Interviewer: The target is a bacterial DUF2489 domain-containing protein, with this sequence: MQWEWLWGLGGLGIGGFIGFWLGRWRPRREEWNQAVQPLLSALVEAESDVARGERLALDPSLLDAFRQVASRREFYRFTSGVEYVNLQLAAAHAAHHDREERQLLLDQARVSLANLQDSLRRR

The starting binder is a nanobody, with this sequence: QLQLVESGGGLVQAGGSMRLSCAASRNVDDYAMGWHRQAPGKQRELVAKIYRGLTLYADSVKGRFTISRDNTKNTVYLQMNSLKVEDTAVYYCAAYDPYELKYYWGQGTQVTVSS

Structure prediction before any mutation:
Amino acid sequence: MQWEWLWGLGGLGIGGFIGFWLGRWRPRREEWNQAVQPLLSALVEAESDVARGERLALDPSLLDAFRQVASRREFYRFTSGVEYVNLQLAAAHAAHHDREERQLLLDQARVSLANLQDSLRRR
Amino acid sequence: QLQLVESGGGLVQAGGSMRLSCAASRNVDDYAMGWHRQAPGKQRELVAKIYRGLTLYADSVKGRFTISRDNTKNTVYLQMNSLKVEDTAVYYCAAYDPYELKYYWGQGTQVTVSS
């Protein structure tokens, strides 16, 4: 059985087909929710990484999709929030000799991550 | 486009102090600002970063260096105290725009610490 030629057809059809069917009659809130769902899922999956002090890394394609539905202010607030979380995580790493400071910074990063998730839900 | 111009570098004796300045060509209030350095034959490394009141320092400079910014002058500073010979490097100003997801770099200023 040969699957190689199906990869070309499946990749293009799935994304375009879903967008065509869902985008014709949707309210703006539903359009927002569907566009940000992959990004929100990535932030939820990152919770364990952030709890361990690991950098919050987001797929650029998810950010590009978010840019298409977000205002300039909304996009900036989100990406600023990501940068702030990553700075908190870097500061926690630099505090490796002070367990109380490290844990405080990790706790703050987890709160900041939750605020990012909430910002995507409140549109 | 954003331009960053470093100044304040030069020759200093070990144990001495020096202040680097980085002037931005336009408003950078919303940018993450920082200093990196590159010693001969070594990789460029982060020295200090400041964003929205949070600061970060490399272990090798913590307690000796202080980053600050004056947004009214679009300028970022690096105060370097208790300088060591190993601090000898080219120091680069960096700015990160979280909206465009883009880094900007200065041309660098030489800092040489003699024993």
């Amino acid at each position: 059985m040969q699957w190689e030629w199906l990869w070309g057809l499946g990749g293009l059809g799935i994304g375009g087909f879903i967008g065509f069917w869902l985008g014709r009659w949707r309210p703006r809130r539903e359009e927002w929710n569907q566009a940000v769902q992959p990004l929100l899922s990535a932030l939820v999956e990152a919770e364990s990484d952030v709890a361990r002090g690991e950098r919050l890394a987001l797929d650029p394609s998810l950010l590009d999709a978010f840019r298409q539905v977000a205002s300039r202010r909304e996009f900036y607030r989100f990406t600023s929030g990501v940068e702030y979380v990553n700075l908190q995580l870097a500061a926690a790493h630099a505090a490796h000799h002070d367990r109380e400071e490290r844990q405080l910074l990790l706790d703050q990063a987890r709160v900041s991550l939750a605020n990012l998730q909430d910002s995507l839900r409140r549109r | 486009q954003l331009q960053l111009v470093e100044s304040g570098g030069g020759l200093v004796q070990a144990g001495g102090s020096m202040r680097l300045s980085c002037a931005a060509s336009r408003n950078v209030d919303d940018y993450a600002m920082g200093w990196h350095r590159q010693a001969p034959g070594k990789q460029r490394e982060l020295v200090a970063k400041i964003y929205r009141g949070l600061t970060l320092y490399a272990d090798s400079v913590k307690g000796r260096f202080t980053i600050s910014r004056d947004n009214t002058k679009n300028t970022v500073y690096l105060q370097m105290n208790s300088l060591k010979v190993e601090d000898t490097a080219v120091y680069y100003c960096a700015a990160y725009d979280p909206y465009e997801l883009k880094y900007y770099w200065g041309q660098g200023t030489q800092v040489t610490v003699s024993s």

Where do they meet?

Designer: The nanobody's three CDR loops face a helical surface of the target, roughly from Arg67 to Ala94, that mixes aromatic, aliphatic and polar side chains. All structures and binding outcomes here are computed, not measured. Numbering runs sequentially along each chain, without an antibody scheme. Each substitution is made in the binder on the baseline, the best design so far.

Interviewer: What does tyrosine 96 to phenylalanine do in CDR3?

Designer: It gives a far poorer predicted binder. Tyr96 rests against the target's Glu83, while the phenylalanine design has no reliable placement on the target. Only the hydroxyl is removed, so it presumably matters, but there are no dependable new contacts to show why.

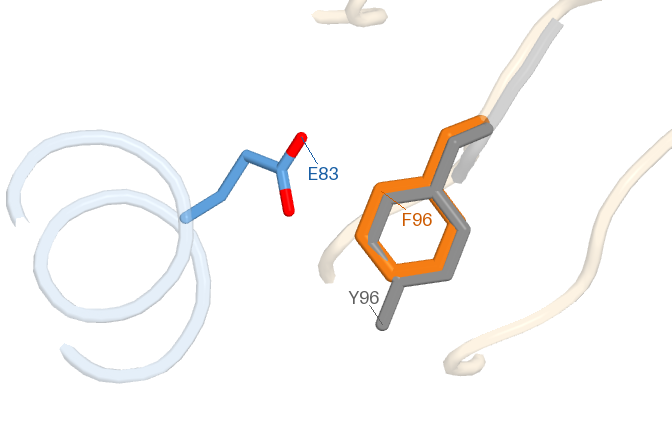
Tyrosine 96 to phenylalanine beside target Glu83, with the old side chain gray, the new one orange and target residues blue. Only one of the repeated predictions is pictured each time, with dashes for its possible hydrogen bonds; the discussion ignores those that don't recur across predictions.

Interviewer: And glycine 53 to aspartate, in CDR2?

Designer: Predicted binding is improved, and this becomes the baseline. Glycine has no consistent contact, whereas aspartate lies against the target's Tyr84 and hydrogen-bonds to it. A carboxylate is a good partner for a tyrosine hydroxyl, which may explain the gain.

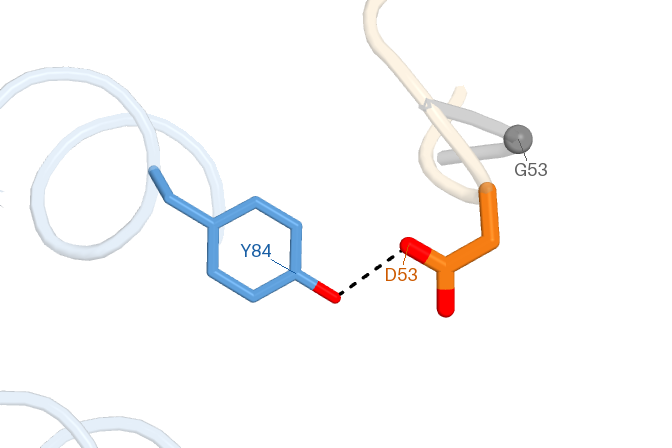
Glycine 53 to aspartate near target Tyr84, with the old binder laid onto the new pose.

Interviewer: How does proline 98 to alanine fare in CDR3?

Designer: It ranks far better and is carried forward. Alanine keeps proline's contacts with target Tyr76 and Ser80 and its backbone hydrogen bond to target Thr79, and now also nestles against that threonine. Removing the rigid ring may let the loop settle more comfortably on the helix, even though binder Asp53 stops packing against target Tyr84.

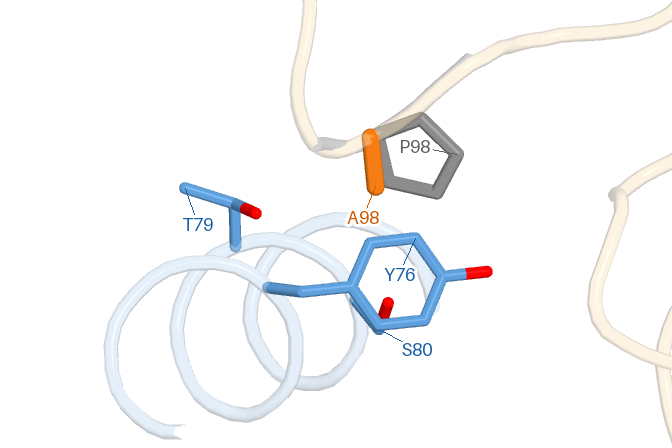
Proline 98 to alanine with target Tyr76, Thr79 and Ser80.

Interviewer: What about tyrosine 51 to tryptophan, in CDR2?

Designer: Predicted binding is greatly reduced, so the baseline stands. Tyrosine touches the target's Glu83, Tyr84 and Leu87, but tryptophan loses the glutamate. Binder Lys62 also loses its hydrogen bond to the backbone of target Ala94. The larger ring system probably fits this space badly.

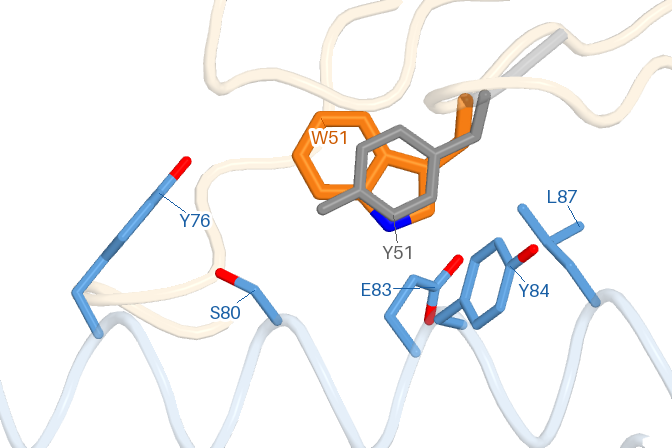
Tyrosine 51 to tryptophan with target Glu83, Tyr84 and Leu87.

Interviewer: Back in CDR3, what comes of tyrosine 99 to glutamine?

Designer: This design ranks far worse. Tyr99 hydrogen-bonds to target Arg67 through both backbone and side chain, and its ring lies against target Arg72, Phe75 and Tyr76. With glutamine the nanobody docks differently, and the residue only grazes target Asn115. The ring may help hold this baseline in place.

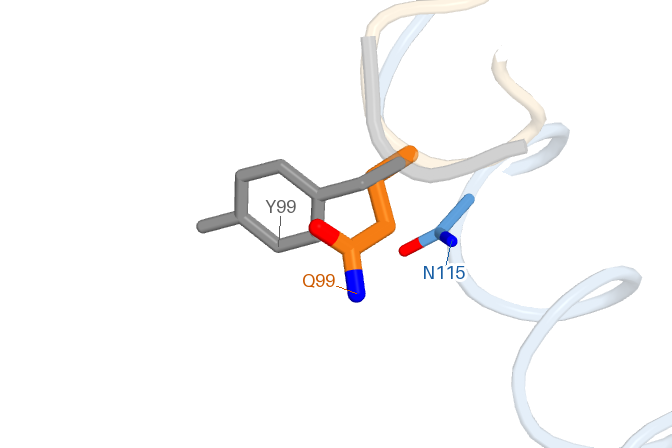
Tyrosine 99 to glutamine near target Asn115, with the old binder laid onto the new pose.

Interviewer: And tyrosine 99 to aspartate?

Designer: It is a much poorer predicted binder, so tyrosine stays. The nanobody again sits differently, trading the tyrosine's contacts for a hydrogen bond to target Asn115. An acid might seem suited to the target's arginines, but its charge apparently cannot replace a broad aromatic surface.

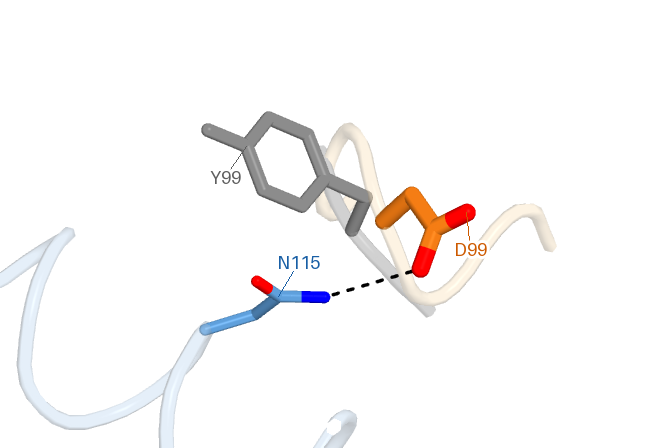
Tyrosine 99 to aspartate near target Asn115, with the old binder laid onto the new pose.

Interviewer: What happens with alanine 98 to threonine?

Designer: Predicted binding is sharply reduced, and alanine remains. Threonine keeps the backbone bond to target Thr79, adds a hydrogen bond to target Ser80 and reaches target Glu83, while binder Asp53 regains its packing against target Tyr84. However, the residue loses touch with target Tyr76. A branched side chain may crowd this spot, outweighing the added contacts.

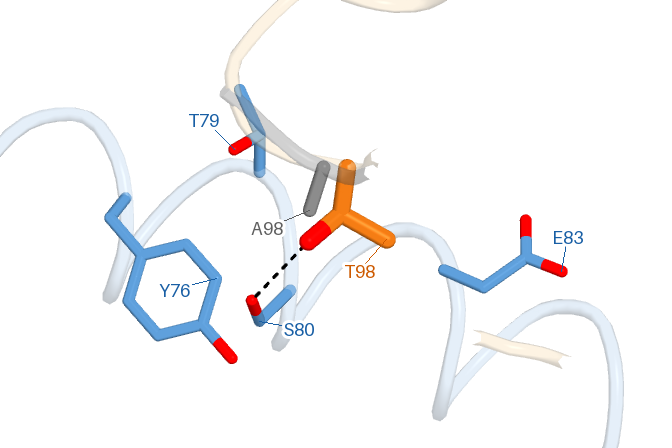
Alanine 98 to threonine with target Tyr76, Thr79, Ser80 and Glu83.

Interviewer: How about tyrosine 51 to methionine?

Designer: That is a better predicted binder and the new baseline. Methionine keeps contact with the target's Glu83 and Tyr84 and exchanges Leu87 for Ser80. Binder Arg52 gains a hydrogen bond to target Ser80 and binder Leu56 meets target Leu87, though binder Lys62 lets go of target Ala94. A slim, flexible side chain plausibly lets CDR2 follow the helix more closely.

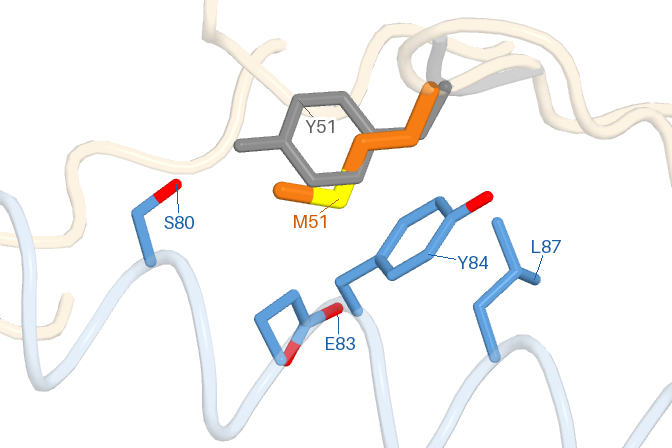
Tyrosine 51 to methionine with target Ser80, Glu83, Tyr84 and Leu87.

Interviewer: In CDR1, what does tyrosine 31 to methionine do?

Designer: Predicted binding is essentially unchanged, and the substitution is not kept. Either side chain only brushes the target's Tyr76, which suggests that this position contributes little.

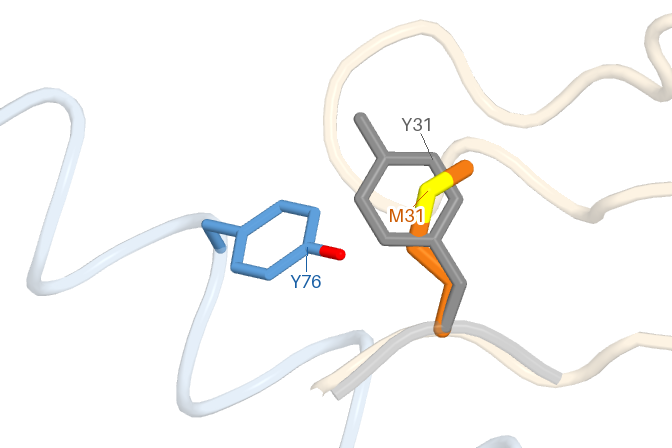
Tyrosine 31 to methionine beside target Tyr76.

Interviewer: What does tyrosine 99 to glutamine do on the present baseline?

Designer: It ranks about the same, and tyrosine is retained. Glutamine keeps the backbone bond to target Arg67 and the packing against target Arg72 and Tyr76. It gives up the side-chain bond and the contact with target Phe75, while binder Lys62 regains its bond to target Ala94. Only Met51 distinguishes this from the earlier glutamine design, so a better-seated CDR2 may make the ring less necessary.

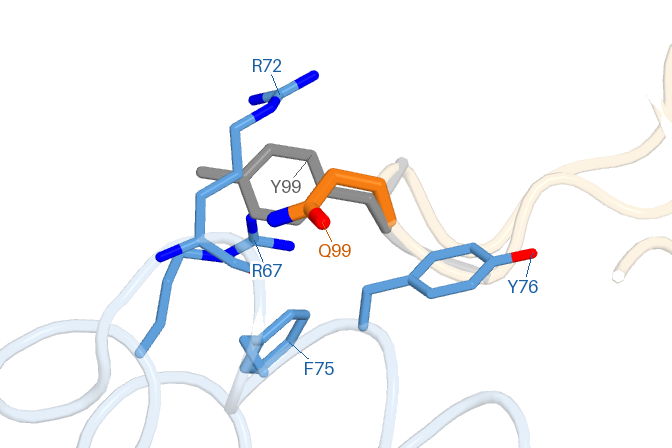
Tyrosine 99 to glutamine with target Arg67, Arg72, Phe75 and Tyr76.

Interviewer: And arginine 52 to lysine, in CDR2?

Designer: The design ranks about level with the baseline, which stays. Lysine still leans on the target's Tyr84 but lacks arginine's hydrogen bond to target Ser80, so that bond seems to add little.

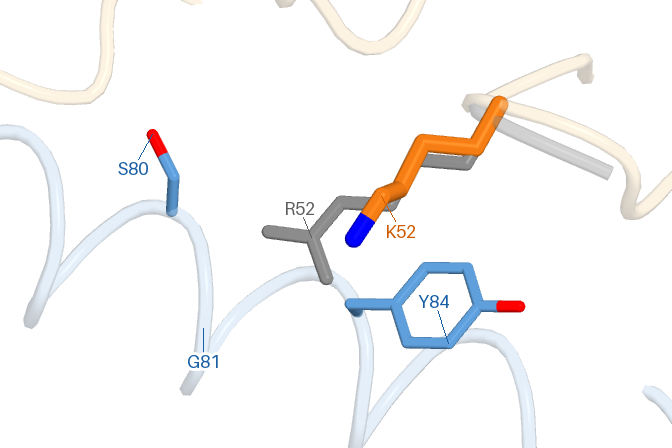
Arginine 52 to lysine with target Ser80, Gly81 and Tyr84.

Interviewer: What about lysine 49 to aspartate?

Designer: It is a far poorer predicted binder and is set aside. Lys49 forms a salt bridge with target Glu83 and lies along target Leu87. Aspartate loses the bridge and scarcely reaches the leucine, and binder Arg52 loses its bond to target Ser80. Replacing a long positive side chain with a short negative one likely leaves the glutamate unpaired and may repel it.

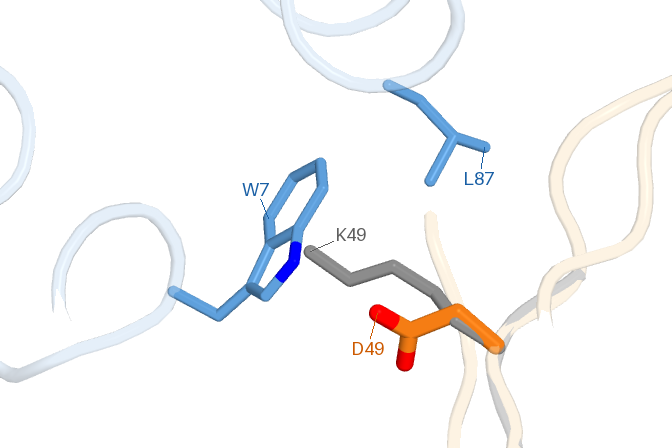
Lysine 49 to aspartate with target Trp7 and Leu87, the old binder laid onto the new pose.

Interviewer: How does alanine 32 to arginine fare in CDR1?

Designer: It ranks worse, so alanine stays. Alanine hardly reaches the target's Glu83, whereas arginine forms a salt bridge with it. But binder Lys49 loses its own bridge to that glutamate, and binder Arg52 its bond to target Ser80. The new charge seems to displace a better-placed partner.

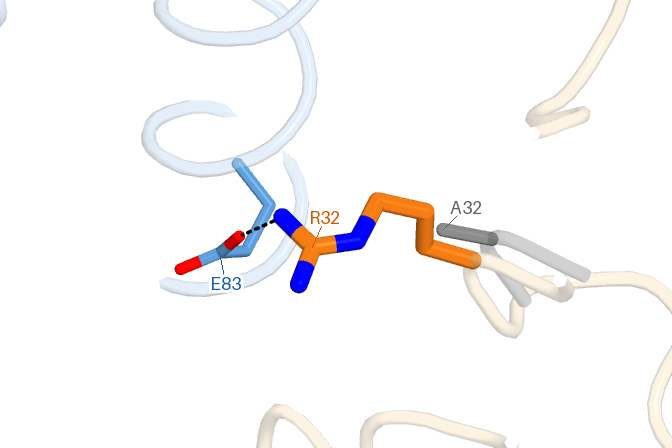
Alanine 32 to arginine beside target Glu83.

Interviewer: What follows from arginine 52 to glutamine?

Designer: Predicted binding is about unchanged, and arginine remains. Glutamine preserves the contact with target Tyr84 without bonding to target Ser80, and binder Lys62 again bonds to the backbone of target Ala94. Positive charge appears unnecessary at position 52.

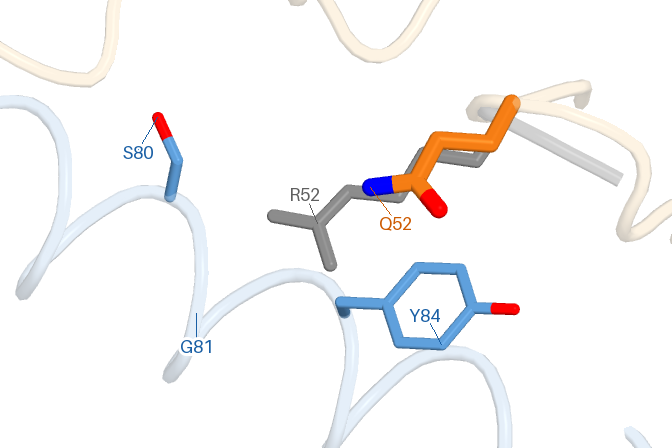
Arginine 52 to glutamine with target Ser80, Gly81 and Tyr84.

Interviewer: And methionine 51 to leucine?

Designer: Predicted binding is reduced, so methionine is kept. Leucine still meets the target's Glu83 and Tyr84 but no longer its Ser80. Both side chains are hydrophobic, so the difference probably lies in methionine's longer, unbranched shape.

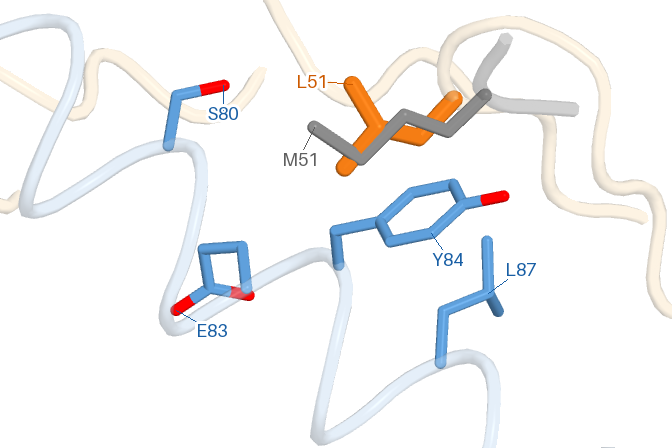
Methionine 51 to leucine with target Ser80, Glu83, Tyr84 and Leu87.

Interviewer: What does alanine 32 to tyrosine do?

Designer: The design ranks far worse and is dropped. The ring presses against target Glu83, which alanine only skims. As with arginine, binder Lys49 loses its salt bridge and binder Arg52 its bond to target Ser80. Bulk here seems to disturb the lysine's pairing, whether or not it carries a charge.

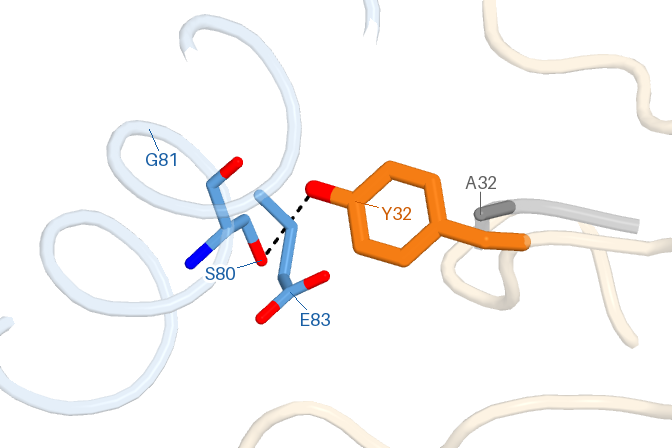
Alanine 32 to tyrosine with target Ser80, Gly81 and Glu83.

Interviewer: How about tyrosine 31 to histidine?

Designer: It ranks much the same, leaving the baseline in place. Histidine turns a glancing contact with target Tyr76 into a hydrogen bond. Such a bond may gain little over those that both groups could make with water.

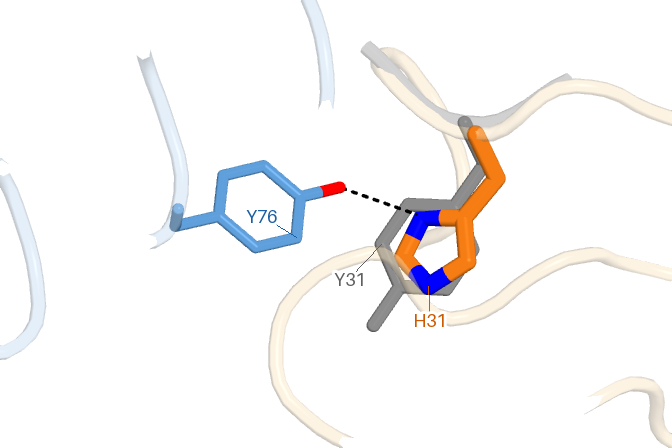
Tyrosine 31 to histidine beside target Tyr76.

Interviewer: And leucine 54 to phenylalanine, in CDR2?

Designer: That is a poorer predicted binder, so leucine stays. Leucine fits against the target's Tyr84, Leu87, Gln88 and Ala91. Phenylalanine leaves the alanine and reaches target Leu105 instead. The flat ring may match this patch less well, though the contacts alone do not settle why.

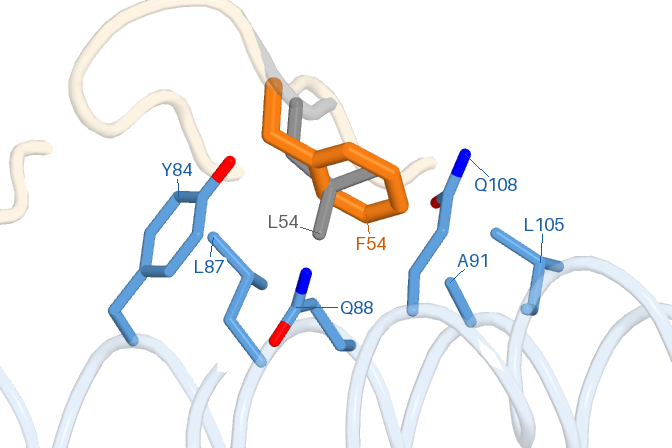
Leucine 54 to phenylalanine with target Tyr84, Leu87, Gln88, Ala91 and Leu105.

Interviewer: Which design is best overall?

Designer: The one combining glycine 53 to aspartate, proline 98 to alanine and tyrosine 51 to methionine. It is a far better predicted binder than the start, and its interface is modelled with confidence. Its sequence is: QLQLVESGGGLVQAGGSMRLSCAASRNVDDYAMGWHRQAPGKQRELVAKIMRDLTLYADSVKGRFTISRDNTKNTVYLQMNSLKVEDTAVYYCAAYDAYELKYYWGQGTQVTVSS

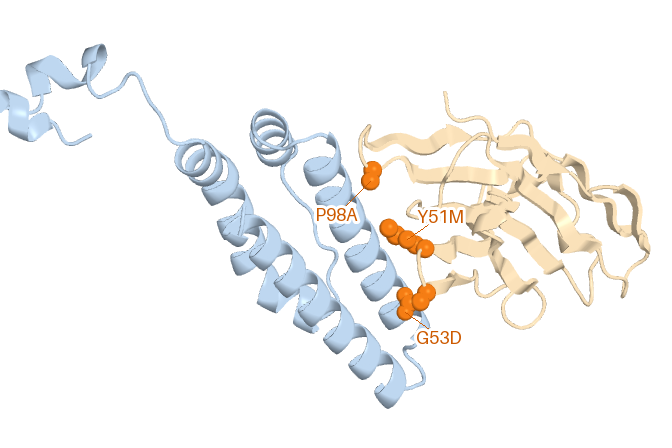
The whole final complex, with the target pale blue, the binder pale orange and the side chains that differ from the start as orange spheres.

Interviewer: What does this target want from a binder?

Designer: The predictions favor close packing along its helical face, with a positive partner for its Glu83. On the binder, that means Lys49 for the salt bridge, Tyr96 with its hydroxyl beside the same glutamate, and a small Ala32 that leaves them room.

In CDR2, they favor a flexible methionine at 51, a hydrogen-bonding aspartate at 53 and an aliphatic leucine at 54, all gathered around target Tyr84. In CDR3, they favor a small alanine at 98 against target Thr79, and tyrosine at 99 spanning target Arg67, Arg72, Phe75 and Tyr76. Glutamine matches that tyrosine only in the design with Met51. Binder positions 31 and 52 tolerate the substitutions tried.

The predictions weigh against an acid at binder position 49 or 99, bulk at 32, tryptophan or leucine at 51, phenylalanine at 54, and proline or threonine at 98. They also favor preserving the existing fit over adding a hydrogen bond or salt bridge that disturbs it.